# Designing a minibinder for a halobacterial output domain

How can a small protein grip a surface that mixes greasy side chains, acidic loops and an exposed strand edge? That is the problem posed by this halobacterial output domain-containing protein from Natrialbaceae.

Target sequence: MHPALATALDRIAARKGCAPTALPPLYEAVDPEALAAVLESNPDVTVRFEYAGYRVVLGPGPDEVGVIDSRG

Starting binder, 79 residues: SEPLRPYVYRLEVNGKKVTLEDPNATRREARVAFGDFAARQDDAARDAEVVAVEESEDGRTFTVRLADGRVVRYRNLPQ

Backbone model:
Amino acid sequence: MHPALATALDRIAARKGCAPTALPPLYEAVDPEALAAVLESNPDVTVRFEYAGYRVVLGPGPDEVGVIDSRG
Amino acid sequence: SEPLRPYVYRLEVNGKKVTLEDPNATRREARVAFGDFAARQDDAARDAEVVAVEESEDGRTFTVRLADGRVVRYRNLPQ
């Protein structure tokens, strides 16, 4: 799993008060292997998607992670 | 040598809504990476390797060629 994505999932699980394994299926929001590939091969790319009631922003790079409460 | 404009691609494929942005890539590099990404979100296309990606002149469509000979098209949605 790409480090930024793993961090985002940990933050979302913490905010929901559950284990990461209890989160909704990530694949329904984004293909995580394709996500890792595009972030690893394109170091300046950011990716944004909605997941589990949050807006997730990943990149650029493995250390940049945003998790923003989505009201929509 | 001027500042690059960001390439922003808003993709909706199989109910997945994902936005990709690259402020520093050439248009050609961004288009290839983003078209490949779009095909991998598509359950119908993701089992085959992408061998080519072309963006339409107006920037609204990616045409993706798969190794098994299929051609699939994805839209870049407006913001």
């Amino acid at each position: 799993m790409h480090p930024a994505l793993a961090t985002a999932l940990d933050r979302i699980a913490a905010r929901k008060g559950c284990a990461p394994t209890a989160l909704p299926p990530l694949y329904e929001a984004v293909d995580p292997e394709a996500l890792a590939a595009v972030l690893e091969s394109n170091p300046d790319v950011t990716v944004r998607f909605e997941y589990a009631g949050y807006r997730v922003v990943l990149g650029p790079g493995p250390d940049e992670v945003g998790v923003i409460d989505s009201r929509g | 040598s001027e500042p690059l404009r960001p390439y922003v691609y808003r993709l909706e494929v199989n109910g997945k809504k994902v936005t990709l942005e690259d402020p520093n890539a050439t248009r050609r590099e961004a288009r290839v990476a983003f078209g490949d990404f779009a095909a991998r979100q598509d359950d119908a296309a993701r089992d085959a390797e992408v061998v080519a990606v072309e963006e339409s002149e107006d920037g609204r469509t990616f045409t993706v060629r798969l190794a098994d000979g299929r051609v699939v098209r994805y839209r870049n949605l407006p913001q």

All structures and outcomes here are computed, with no experiment behind them. Each step changes the reference, the best binder so far.

## The second strand and the helix

Problem: Binder V18 rests on target V30, and Q41 hydrogen-bonds to the backbone of target D31. Does V18W/Q41V bind more tightly than the reference?

Solution: No, predicted binding is far weaker, and no reliable complex emerges. Tryptophan may crowd the strand, and valine cannot make glutamine's side-chain bond, but the effects cannot be separated.

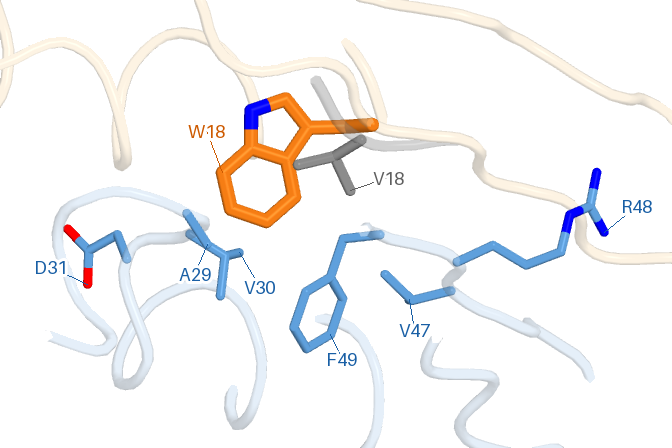
V18W overlaid on the earlier pose near V30 and F49, with the old side chain gray, the new one orange and target residues blue. The close-ups each come from a single predicted structure, whose polar contacts are dashed; only those that persist from model to model count as bonds in the text.

Problem: Loop residue P23 grazes target D44, while Q41 bonds to target D31. What happens with P23K/Q41L?

Solution: Predicted binding decreases. K23 gains a backbone hydrogen bond to D44, but L41 only brushes target V30 and D31. Binder K16 and V18 also leave V30, so lost packing may outweigh the new bond.

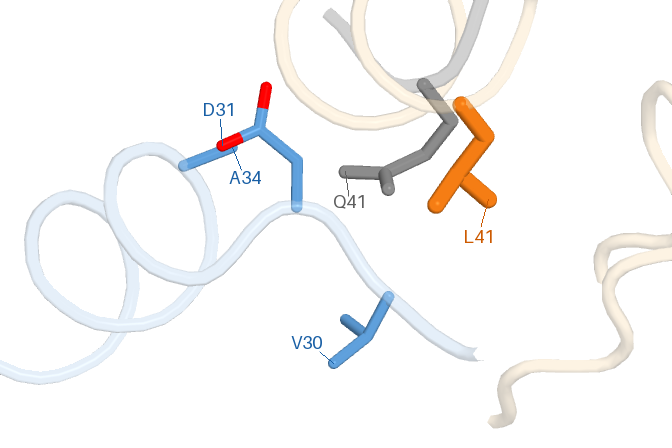
Q41L beside target V30, D31 and A34.

Problem: Helix residue F37 covers target A34, L35 and V38, while R46 touches target Y27 and forms a salt bridge with D31. Does F37M/R46Y retain less affinity?

Solution: Yes, far less is predicted, with no dependable pose. Losing either the rigid ring or the charge pair could be responsible.

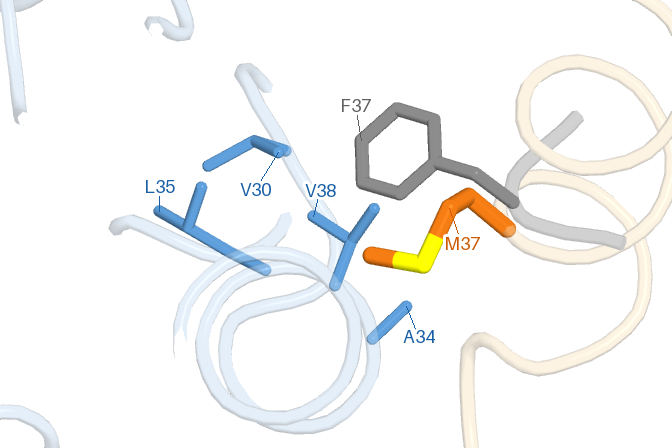
F37M overlaid on the earlier pose near target A34, L35 and V38.

Problem: Strand residue T19 packs against target R48 and pairs with its backbone, while loop residue D43 hydrogen-bonds to target Y27. Does T19A/D43E tighten binding?

Solution: No, modelled binding is much weaker, and the binder's placement is uncertain. Alanine favors strands less than threonine does, which may loosen the pairing.

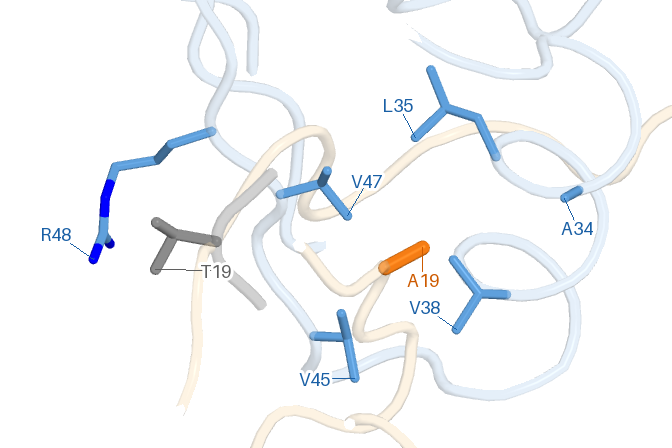
T19A overlaid on the earlier pose near target V47 and R48.

Problem: F37 covers target A34, L35 and V38, and Q41 meets target D31. What does F37Y/Q41Y do?

Solution: Predicted binding falls sharply, again without a trustworthy pose. A hydroxyl at 37 may be costly to bury against nonpolar side chains, though neither change is isolated.

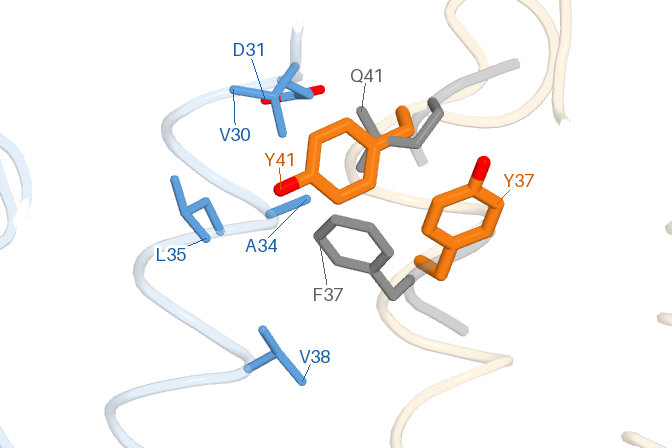
F37Y/Q41Y overlaid on the earlier pose near target D31, A34, L35 and V38.

## The interface rims

Problem: Q41 and D43 hydrogen-bond to target D31 and Y27, respectively. Does Q41M/D43E retain less affinity?

Solution: No, it is predicted to hold more, and it becomes the reference. M41 lies against target V30 and D31, while E43 has no lasting contact. Elsewhere, binder R27 gains a salt bridge to target D44, binder D22 no longer sits close to that like charge, and K16 and V18 lose target V30. Better packing and electrostatics may both contribute, so neither change gets sole credit.

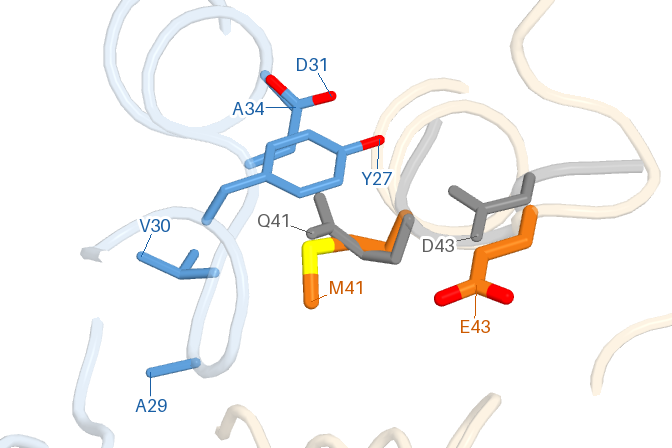
Q41M/D43E near target Y27, V30 and D31.

Problem: P23 now rests on target D44, and F37 on target A34, L35 and V38. Does P23K/F37L bind more tightly?

Solution: No, predicted binding is weaker. L37 keeps those partners, but K23 only skims D44, and binder R27 loses its salt bridge. Leucine may fill the patch less completely.

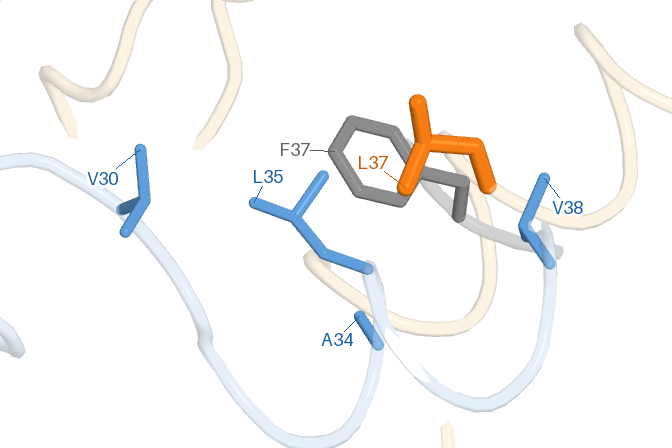
F37L against target A34, L35 and V38.

Problem: D22, at the strand's end, hardly reaches target V45. What happens with D22F?

Solution: Predicted binding increases, and this change is carried forward too. F22 packs against target N42 and V45, while binder R40 and M41 add contacts on the target helix. Covering nonpolar surface with a ring seems to outweigh losing R27's salt bridge and binder F34's contacts.

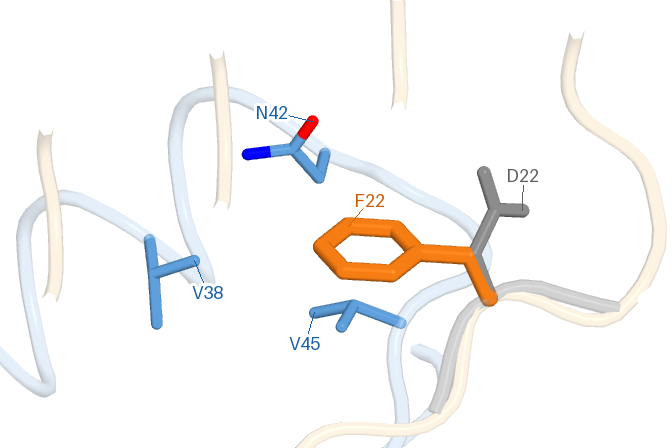
D22F near target V38, N42 and V45.

## The nonpolar surface from V30 to V45

Problem: K17 lightly touches target A29 and R48 through E50, while V18 sits on target V30. Does K17R/V18F retain less affinity?

Solution: Yes, far less in the model. R17 stays marginal and F18 adds target F49, but binder L20 loses target V38 and V47. As with tryptophan, a large ring at 18 may displace the strand.

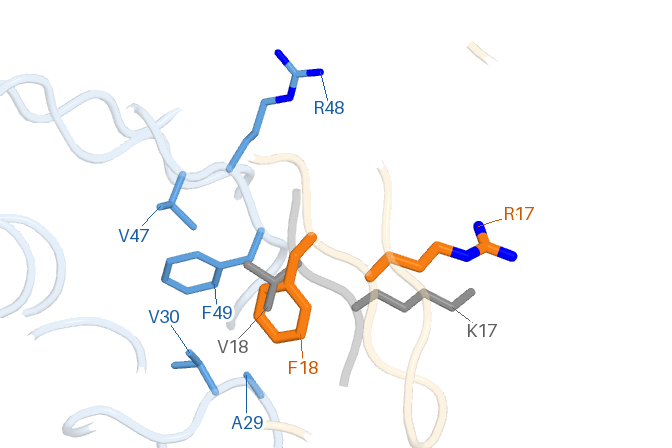
K17R/V18F near target V30, R48 and F49.

Problem: F22 touches target N42 and V45, and M41 touches target V30, D31 and A34. Does F22Y/M41F bind more tightly?

Solution: No, predicted binding is much weaker. Both residues keep their partners, but L20 loses target V38, R40 loses target A34, and E43 approaches the like-charged target D31. The pair may subtly shift the binder's seating.

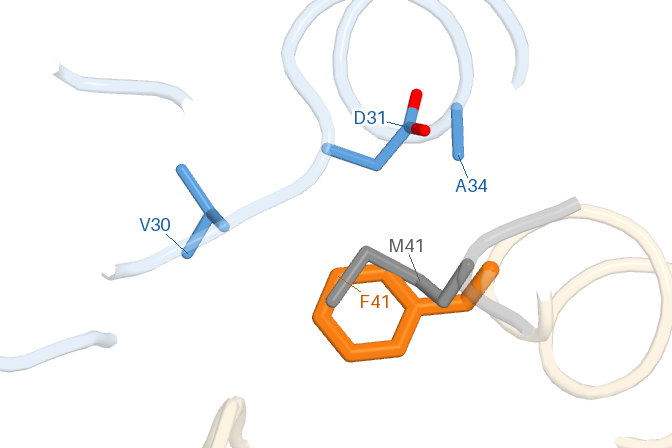
M41F beside target V30, D31 and A34.

Problem: F37 now contacts target A34 and V38. What does F37L do alone?

Solution: Predicted binding drops steeply. L37 touches both and adds target L35, yet L20 loses target V38, and M41 loses target V30 and D31. The phenyl ring probably helps seat neighboring side chains, consistent with every earlier replacement at 37.

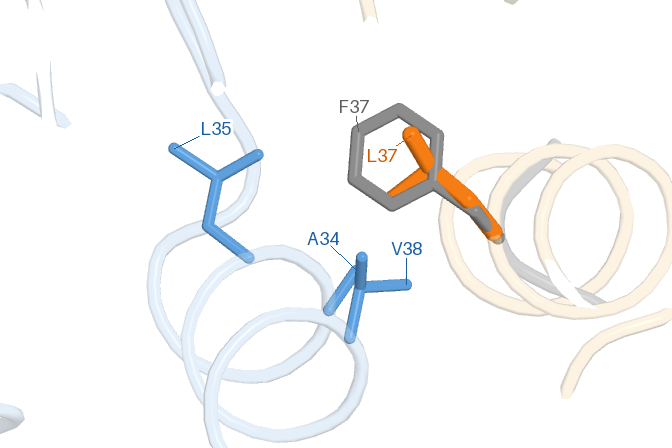
F37L near target A34, L35 and V38.

Problem: Loop residue G15 grazes target E28, and F22 covers target N42 and V45. Does G15T/F22M retain less affinity?

Solution: Yes, less is predicted. T15 makes no steady contact, and M22 keeps only V45. Reduced coverage may explain this, as may losing a flexible glycine.

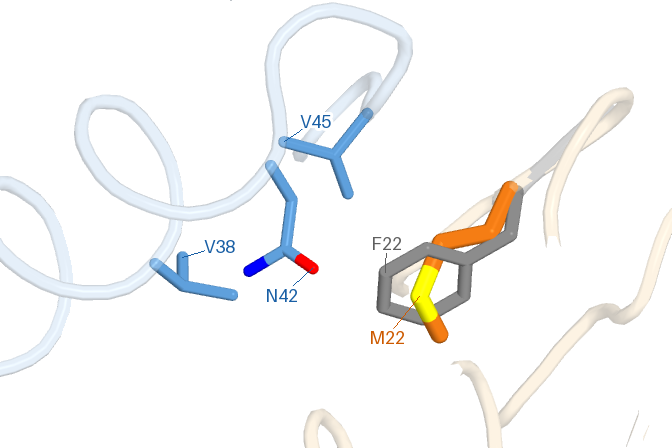
F22M near target N42 and V45.

## The strand pairing and the helix edge

Problem: E21 pairs with the backbone of target T46 and forms a salt bridge with target R48. Does E21A bind more tightly?

Solution: No, predicted binding is essentially unchanged, so the reference stands. A21 keeps the backbone bond, suggesting that the salt bridge adds little.

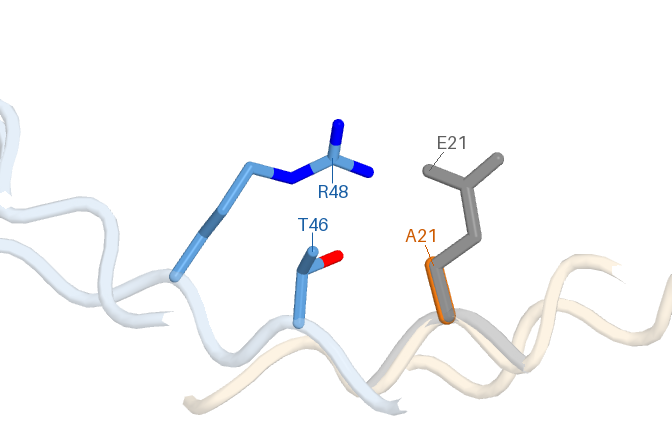
E21A beside target T46 and R48.

Problem: M41 lies against target V30, D31 and A34. What happens with M41Y?

Solution: Predicted binding stays about level, and M41 is kept. Y41 touches the same residues, so this site apparently accommodates a ring. That points toward F37Y and F22Y in the earlier pairs with rings at 41, without proving either responsible.

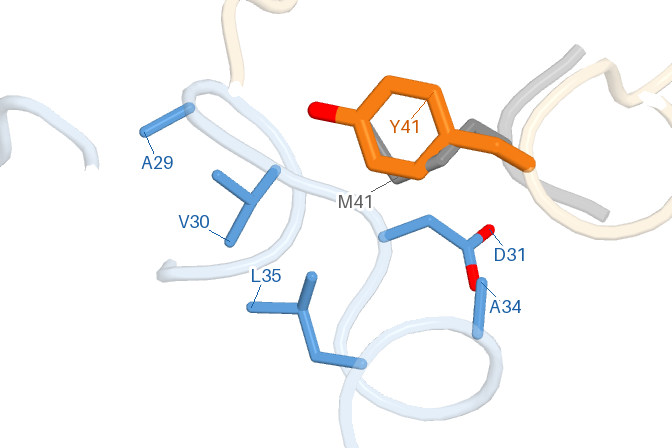
M41Y near target V30, D31 and A34.

Problem: L20 packs against target V38 and V47, while E21 engages target T46 and R48. Does L20S/E21Y retain less affinity?

Solution: Yes, far less is predicted. Y21 keeps the backbone bond and leans on T46, but S20 only brushes target V45 and T46. Since alanine is tolerated at 21, small, polar serine at 20 is the likelier cause.

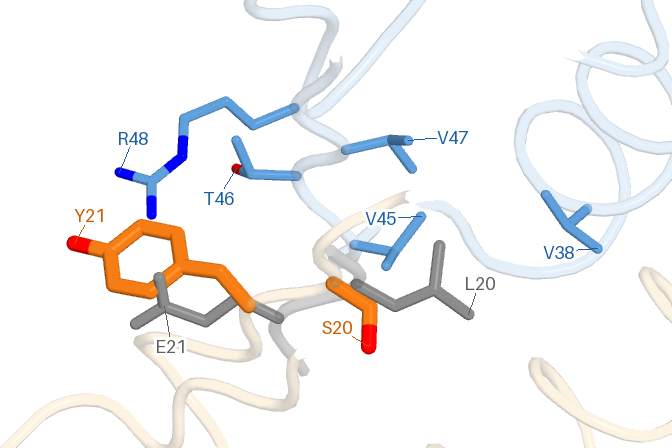
L20S/E21Y near target V38, T46, V47 and R48.

Problem: L20 contacts target V38 and V47. Does L20I bind more tightly?

Solution: No, predicted binding is about the same, and L20 stays. I20 merely grazes target V45 and T46, so the contacts do not explain this tolerance. Retaining nonpolar bulk may be enough.

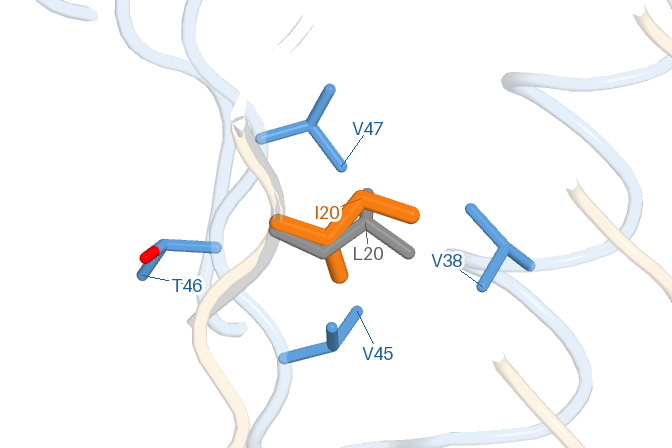
L20I near target V38, V45, T46 and V47.

## The whole interface

The best design carries D22F/Q41M/D43E. It has a confidently modelled interface and is predicted to bind far better than the starting binder.

Final binder: SEPLRPYVYRLEVNGKKVTLEFPNATRREARVAFGDFAARMDEAARDAEVVAVEESEDGRTFTVRLADGRVVRYRNLPQ

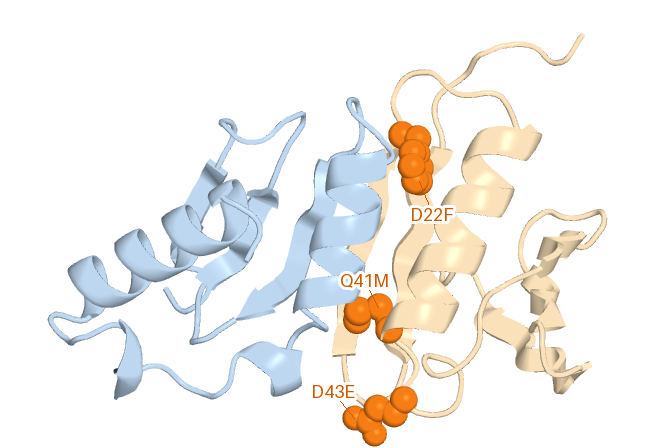
The final complex, with the target pale blue, the binder pale orange and the changed side chains as orange spheres.

The predictions favor a binder strand whose positions 19 and 21 pair with the backbone of target R48 and T46, flanked by nonpolar packing. They favor phenylalanine at binder position 37 against target A34 and V38, and at 22 against target N42 and V45. Leucine or isoleucine suits 20, and methionine or tyrosine suits 41, over target V30, D31 and A34. The glutamate side chain at 21 appears dispensable.

The clearest change to avoid is leucine at 37. Evidence from paired changes also argues against large rings at 18, serine at 20 and tyrosine at 22 or 37, and for keeping T19, P23 and R46, which forms the salt bridge to target D31.